# Tuning a minibinder against sirohydrochlorin cobaltochelatase

The target is sirohydrochlorin cobaltochelatase from Methanobacteriales: MDSNSNQKPKIGVLLVGHGSRLPYGEEVINGIADIYRQEADHPVAVGFMNMSRPSIPEAINELAAMGVEKIIVTPVFLAHGVHTKHDIPHILGLDNGAEGHHHHEHEHEHEEFEFDGEIVYTEPLGADPRIAEIIRDRVKSAI

The starting binder has 90 residues: SRILGREATAAEVPLLTREERYILFLREMEKEARYALRYLKGAKSEEEKAQIVYEKKQTMREFADHYEMEEEFPAVAGYYMAEVERRLRQ

Backbone model:
Amino acid sequence: MDSNSNQKPKIGVLLVGHGSRLPYGEEVINGIADIYRQEADHPVAVGFMNMSRPSIPEAINELAAMGVEKIIVTPVFLAHGVHTKHDIPHILGLDNGAEGHHHHEHEHEHEEFEFDGEIVYTEPLGADPRIAEIIRDRVKSAI
Amino acid sequence: SRILGREATAAEVPLLTREERYILFLREMEKEARYALRYLKGAKSEEEKAQIVYEKKQTMREFADHYEMEEEFPAVAGYYMAEVERRLRQ
């Protein structure tokens, strides 16, 4: 009857950064996440590929513990590279290594998180007019 | 005395012995080599293969910096990437 009126957060967003030994990149990704959270009405987590915490599996577990049913993973990268085309999908269990075998047997990092829901992986930022606007501002400030 | 079953954070690295750092560093090198081999088997062009090798070596270098294994890096990375190439010719 009236079953749709009350919803907990249905989706969670995972922003993925590269990670590094020095804190500079981590601070930028966390700062972007803080800005995005101001506008989001869903949980937002940050996960890093290497060296920085939390890891991608840890961030997925955090979102799962909040009861989300779908995680939208967005890589905070300008362009595709090996990380966005291969590493992140592999960690998420989304690569189609159709060669060889089913993905149930190995030491994939995807097996390090507990989430039964849907994972959707988006494109990186790409050539977006909003990025060009940022560049324009930086150039104007230096003239 | 028990070594971590995961990547150490920057705060944890100084708490490790040099031997423990080396073991964790080798684990990351082996992992990156396995990923490189997997991706190279699926690569469609020589340009893509070259990019995979380049980016994986950069990641290996970042782990060497992280674990303070810069002196060991050239020999260890060279060994693992040579092993990848050998297995591709398999």

The target's site combines a helical stretch, including Val82, Asp87 and His90, with loops carrying Arg21, Met51 and Arg53. All structures and outcomes here are computed, not measured. Each candidate is compared with the current lead, initially the starting binder.

## Candidate 1: position 63

With isoleucine in place of the binder's Phe63, predicted affinity is lower. Phenylalanine, in helix 3, rests against the target's Asn50 and Met51, while the variant cannot be reliably positioned. A smaller, branched side chain probably covers this patch poorly.

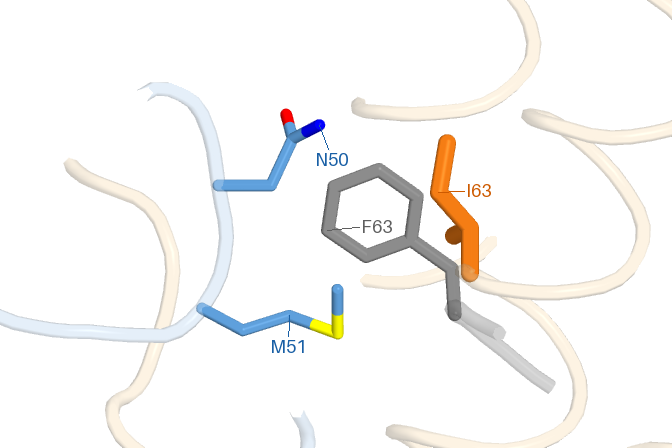
Isoleucine (orange) in place of Phe63 (gray), near target Asn50 and Met51 (blue). Only one of the repeated predictions is pictured each time, with dashes for its possible hydrogen bonds; the discussion ignores those that don't recur across predictions.

## Candidate 2: positions 32 and 66

Glutamine in place of Glu32 and methionine in place of His66 bring a large predicted gain. Position 32 has no stable target contact either way, while both residues at 66 touch target Met51. Flexible, nonpolar methionine may fit better, though neither replacement is tested alone.

Elsewhere, binder Thr9 gains contact with target Met51 and Ser52. Glu7 loses its hydrogen bond to Met51's backbone, and binder Ala10 forms one. This becomes the current lead.

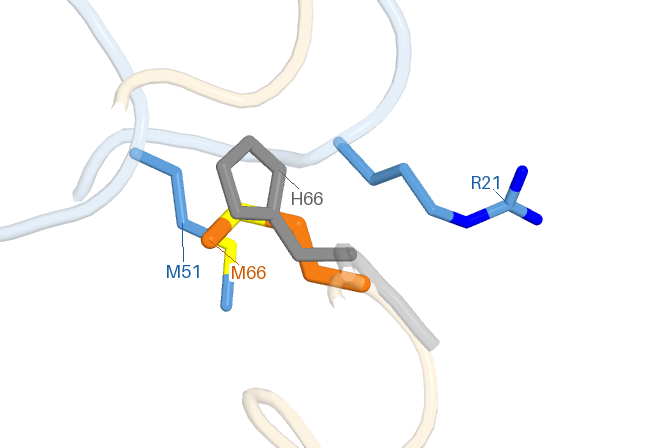
Methionine in place of His66, with target Arg21 and Met51.

## Candidate 3: positions 7 and 56

Glycine in place of Glu7 and tyrosine in place of Lys56 give a predicted loss. Position 7 stays unengaged. Tyrosine touches target Val82 and trades lysine's salt bridge with target Asp87 for a hydrogen bond, while binder Tyr39 loses hold of that aspartate. Weaker pairing there may outweigh new contacts nearby.

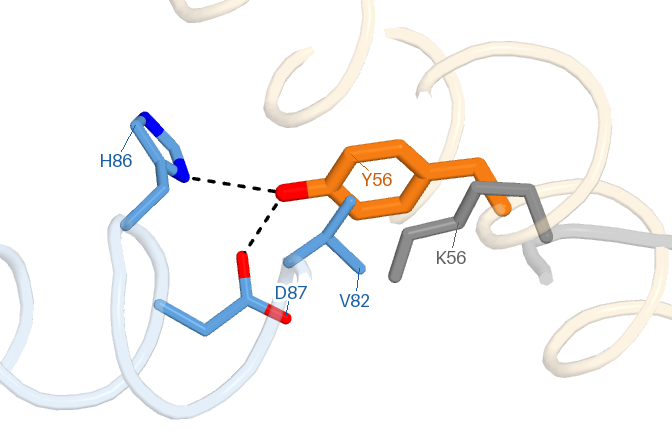
Tyrosine in place of Lys56, with target Val82, His86 and Asp87.

## Candidate 4: position 6

Tyrosine in place of Arg6 leaves predicted affinity about the same. The binder's loop arginine lies against the like-charged target Arg53, whereas tyrosine makes no lasting contact. Lost repulsion and lost packing may cancel.

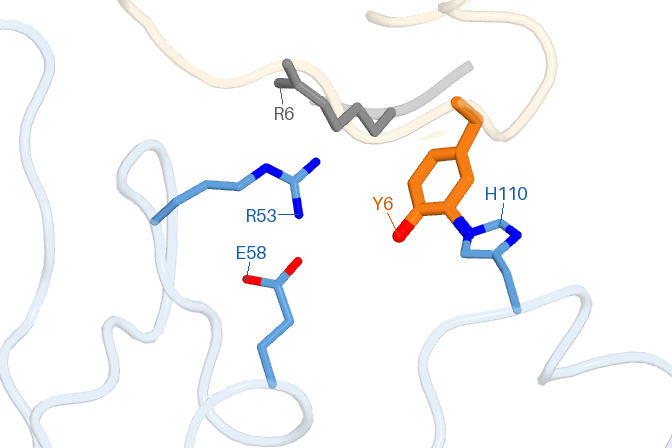
Tyrosine in place of Arg6, with target Arg53, Glu58 and His110.

## Candidate 5: positions 9 and 39

With isoleucine in place of Thr9 and valine in place of Tyr39, predicted affinity is much lower. Threonine touches the target's Met51–Arg53 loop, and tyrosine lies across target Val82, His86 and Asp87, hydrogen-bonding to the last. No dependable pose emerges. Valine lacks tyrosine's reach and hydroxyl, but either replacement could be responsible.

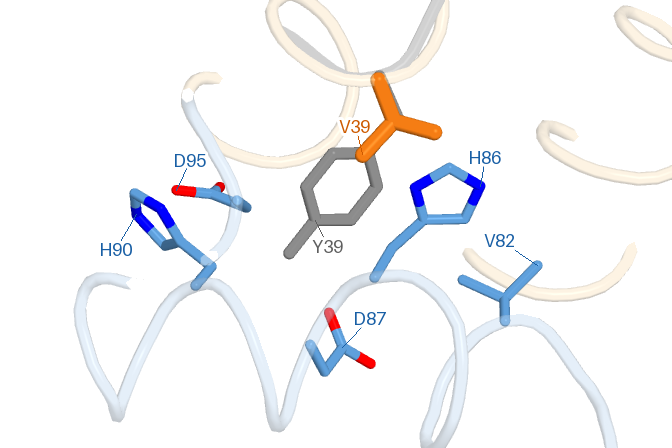
Valine in place of Tyr39, overlaid on the lead's pose, with target Val82, His86 and Asp87.

## Candidate 6: position 56

Leucine in place of Lys56 causes a large predicted loss. Leucine cannot form lysine's salt bridge to target Asp87, and the binder's placement becomes uncertain. Alongside the tyrosine result, this suggests that a positive charge suits the position best.

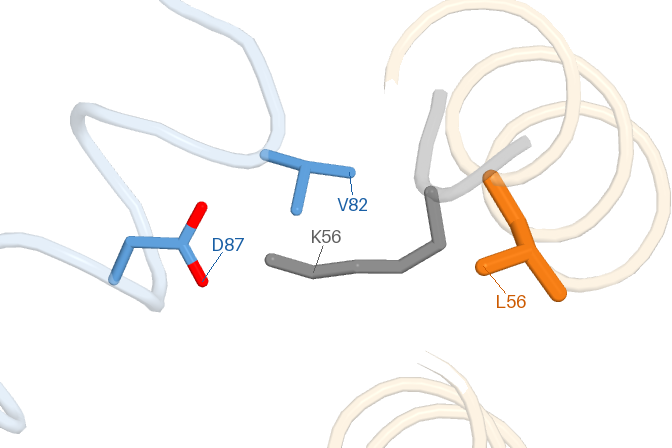
Leucine in place of Lys56, with target Val82 and Asp87.

## Candidate 7: position 9

Predicted affinity is essentially unchanged with asparagine in place of Thr9. Asparagine keeps contact with target Arg53 but leaves Met51 and Ser52. A new salt bridge from binder Glu12 to Arg53 may compensate.

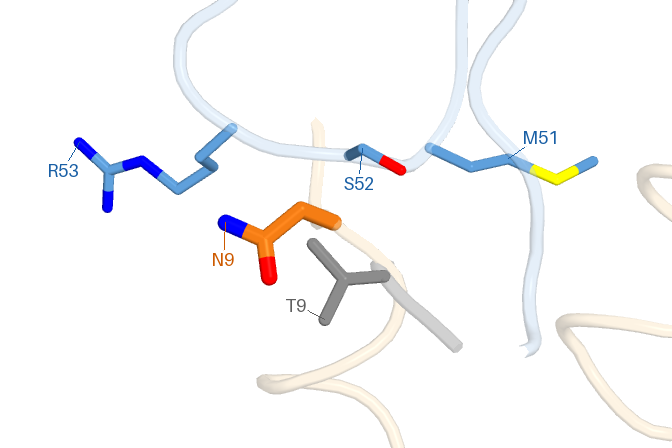
Asparagine in place of Thr9, with target Met51, Ser52 and Arg53.

## Candidate 8: position 38

Methionine in place of Arg38 makes little difference to predicted affinity. Both side chains reach from helix 2 to target His90, but only arginine pairs with target Asp95. That salt bridge appears dispensable.

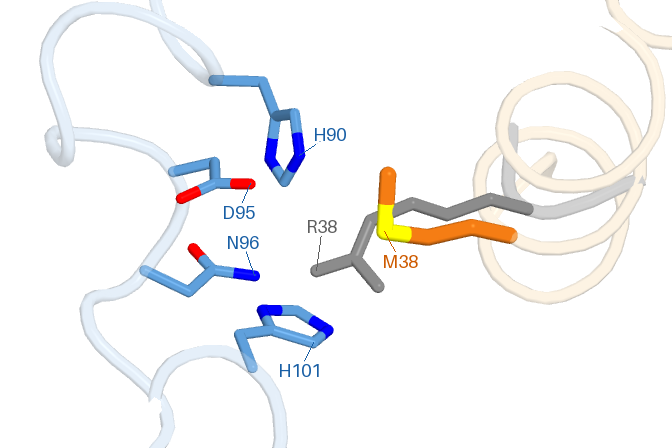
Methionine in place of Arg38, with target His90 and Asp95.

## Candidate 9: positions 10 and 52

A large predicted loss follows glutamate in place of Ala10 and leucine in place of Ile52. Glutamate keeps alanine's contact with target Arg21 and backbone hydrogen bond to Met51. Leucine sits more snugly on target Val82 and His86. Binder Arg38 loses its salt bridge, but that seemed dispensable, so the contacts leave this result unexplained.

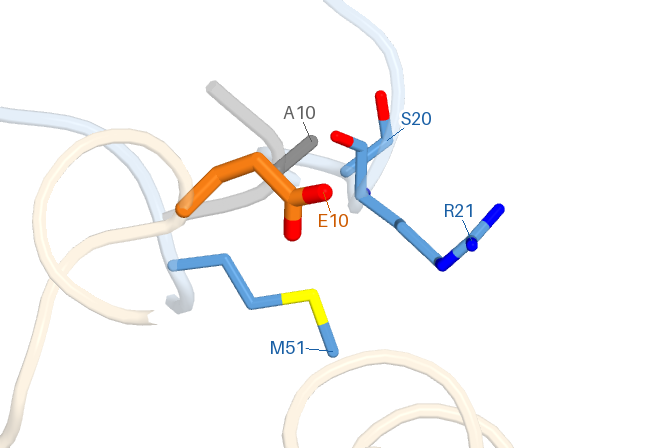
Glutamate in place of Ala10, with target Ser20, Arg21 and Met51.

## Candidate 10: positions 7 and 9

With tyrosine in place of Glu7 and methionine in place of Thr9, predicted affinity is far lower. In the lead, only the threonine steadily touches the target, along Met51–Arg53. The variant finds no convincing pose. Extra bulk may disturb this binder loop, though the two effects cannot be separated.

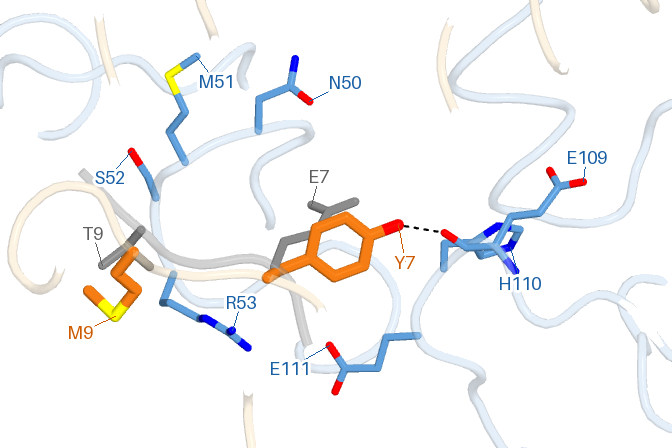
Tyrosine in place of Glu7 and methionine in place of Thr9, near target Asn50 through Arg53.

## Candidate 11: positions 3 and 66

Leucine in place of Ile3 and phenylalanine in place of Met66 lower predicted affinity. Position 3 remains unengaged. The ring keeps contact with target Met51 and adds Arg21, but binder Thr9 loses Met51 and Ser52, and binder Ala10 loses Arg21. A rigid ring may crowd out these neighbors.

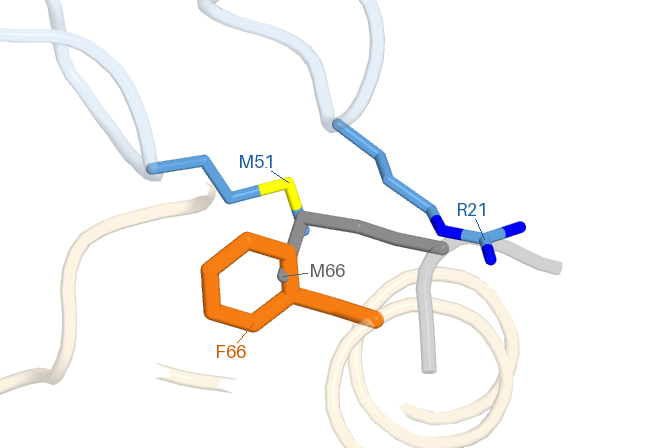
Phenylalanine in place of Met66, with target Arg21 and Met51.

## Candidate 12: positions 39 and 62

Glutamate in place of Tyr39 and asparagine in place of Glu62 produce a steep predicted loss. The modelled pose is unreliable. Glu62 only grazes target His18 and Met51, so suspicion falls on position 39, where an acid would face target Asp87 instead of donating a hydrogen bond to it.

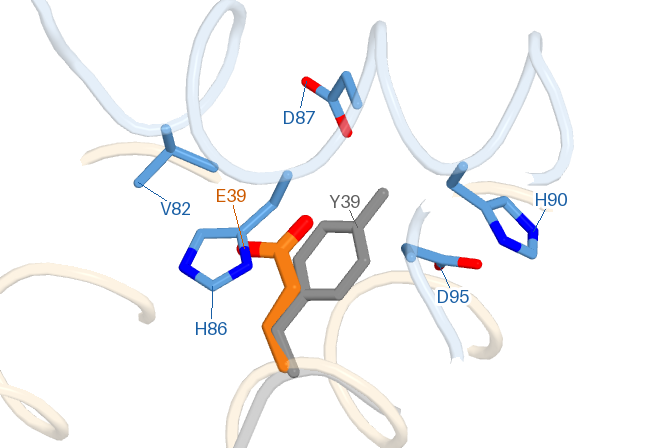
Glutamate in place of Tyr39, overlaid on the lead's pose, with target Val82, His86 and Asp87.

## Candidate 13: position 35

With tryptophan in place of Tyr35, predicted affinity is much higher. Tyrosine, in helix 2, touches just target His90, while tryptophan also reaches Asp87 and Ile91. Its broader ring probably buries more of the target helix, easily offsetting binder Thr9's lost contact with target Ser52. This becomes the current lead, retaining Gln32 and Met66.

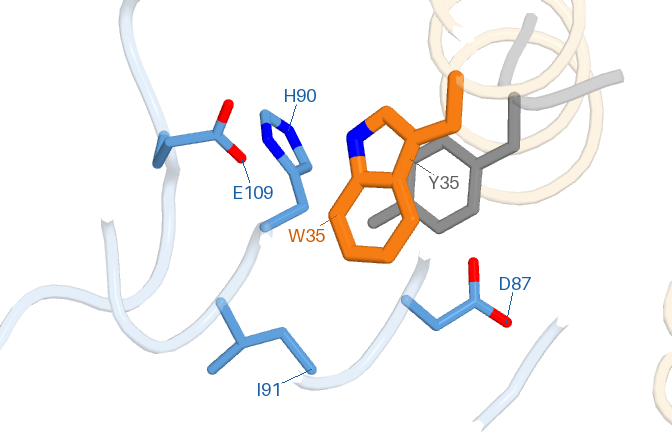
Tryptophan in place of Tyr35, with target Asp87, His90 and Ile91.

## Candidate 14: positions 48 and 55

Lysine in place of Glu48 and aspartate in place of Glu55 give a large predicted loss. Position 48 loses a glancing contact with target His86. Aspartate keeps the packing and backbone hydrogen bond at target Val82 but no longer reaches Gly81. With binder Thr59 and Glu62 gaining contacts, these small changes hardly explain the drop.

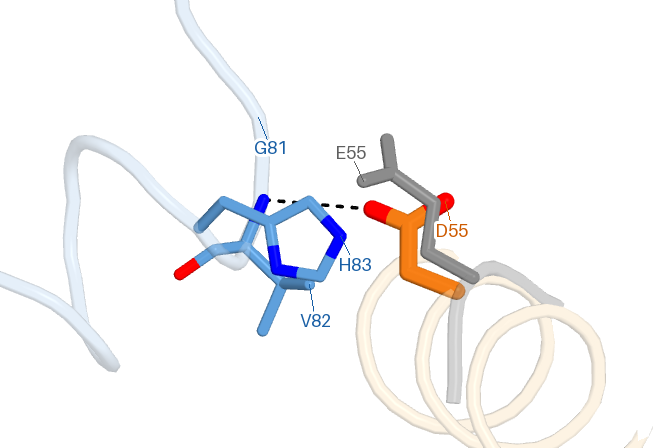
Aspartate in place of Glu55, with target Gly81, Val82 and His83.

## Candidate 15: position 68

Predicted affinity holds steady with serine in place of Glu68. The binder's loop glutamate merely brushes target Arg21, so losing that contact apparently costs little.

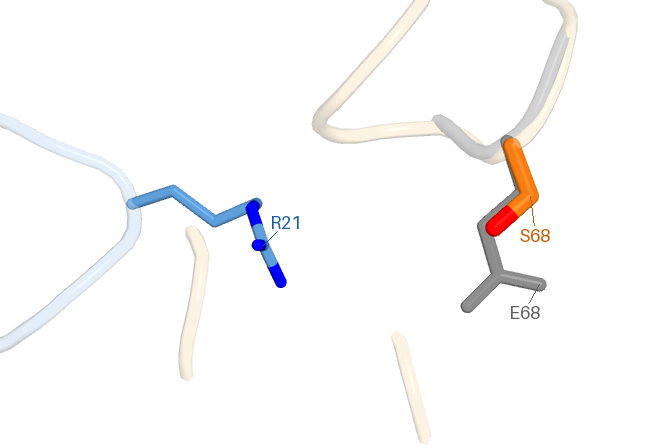
Serine in place of Glu68, with target Arg21.

## Candidate 16: positions 65 and 66

Asparagine in place of Asp65 and serine in place of Met66 yield a predicted loss. The salt bridge from 65 to target Arg21 fades to a faint contact. Serine still touches target Met51, and binder Glu7 returns there as Thr9 withdraws. Both the missing charge and the reduced nonpolar surface could contribute.

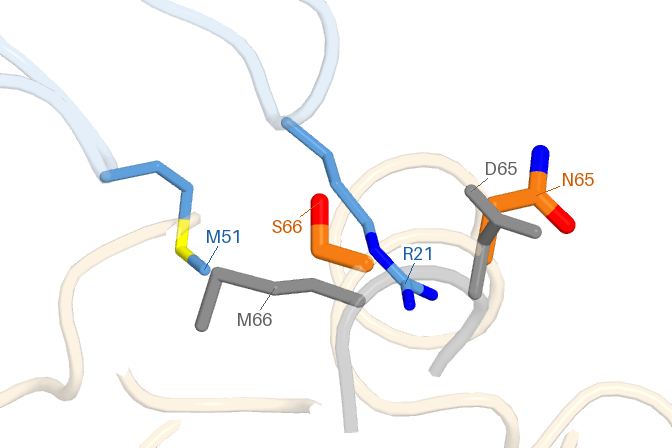
Asparagine in place of Asp65 and serine in place of Met66, with target Arg21 and Met51.

## Candidate 17: positions 62 and 63

With leucine in place of Glu62 and glycine in place of Phe63, predicted affinity is far lower. Position 62 stays marginal, skimming target His18, while glycine gives up the ring's packing on target Asn50 and Met51. That is the likelier cause, given the isoleucine result, and glycine may also loosen helix 3.

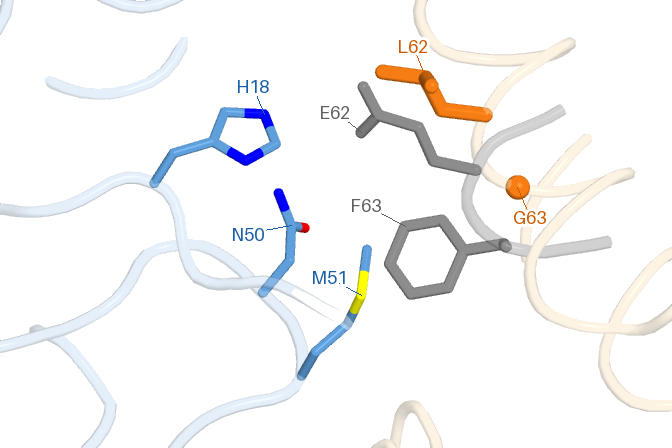
Leucine in place of Glu62 and glycine in place of Phe63, with target His18, Asn50 and Met51.

## What this target wants

Candidate 13 is the best design, carrying Gln32, Trp35 and Met66, with a confidently modelled interface and much higher predicted affinity than the start: SRILGREATAAEVPLLTREERYILFLREMEKQARWALRYLKGAKSEEEKAQIVYEKKQTMREFADMYEMEEEFPAVAGYYMAEVERRLRQ

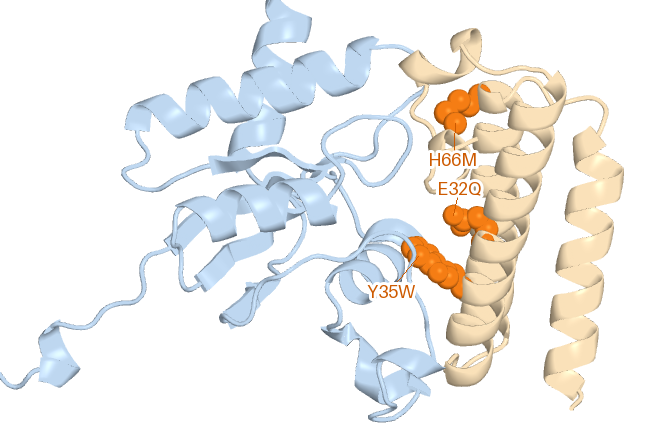
The final complex, target pale blue and binder pale orange, with changed side chains as orange spheres.

Along the target's helical stretch, the predictions favor a broad aromatic at binder position 35 and a positive charge at 56 facing Asp87. They also support keeping Tyr39 and Glu55, although these change only in paired replacements.

Around target Met51, they favor an aromatic ring at binder position 63 and, less certainly, flexible methionine at 66, an acid at 65 facing target Arg21, and a small polar residue at 9. Binder positions 6, 38 and 68 tolerate the replacements tried.

The predictions argue against shrinking Phe63, neutralizing Lys56 and, more tentatively, putting an acid beside target Asp87 or adding bulk at binder positions 7 and 9.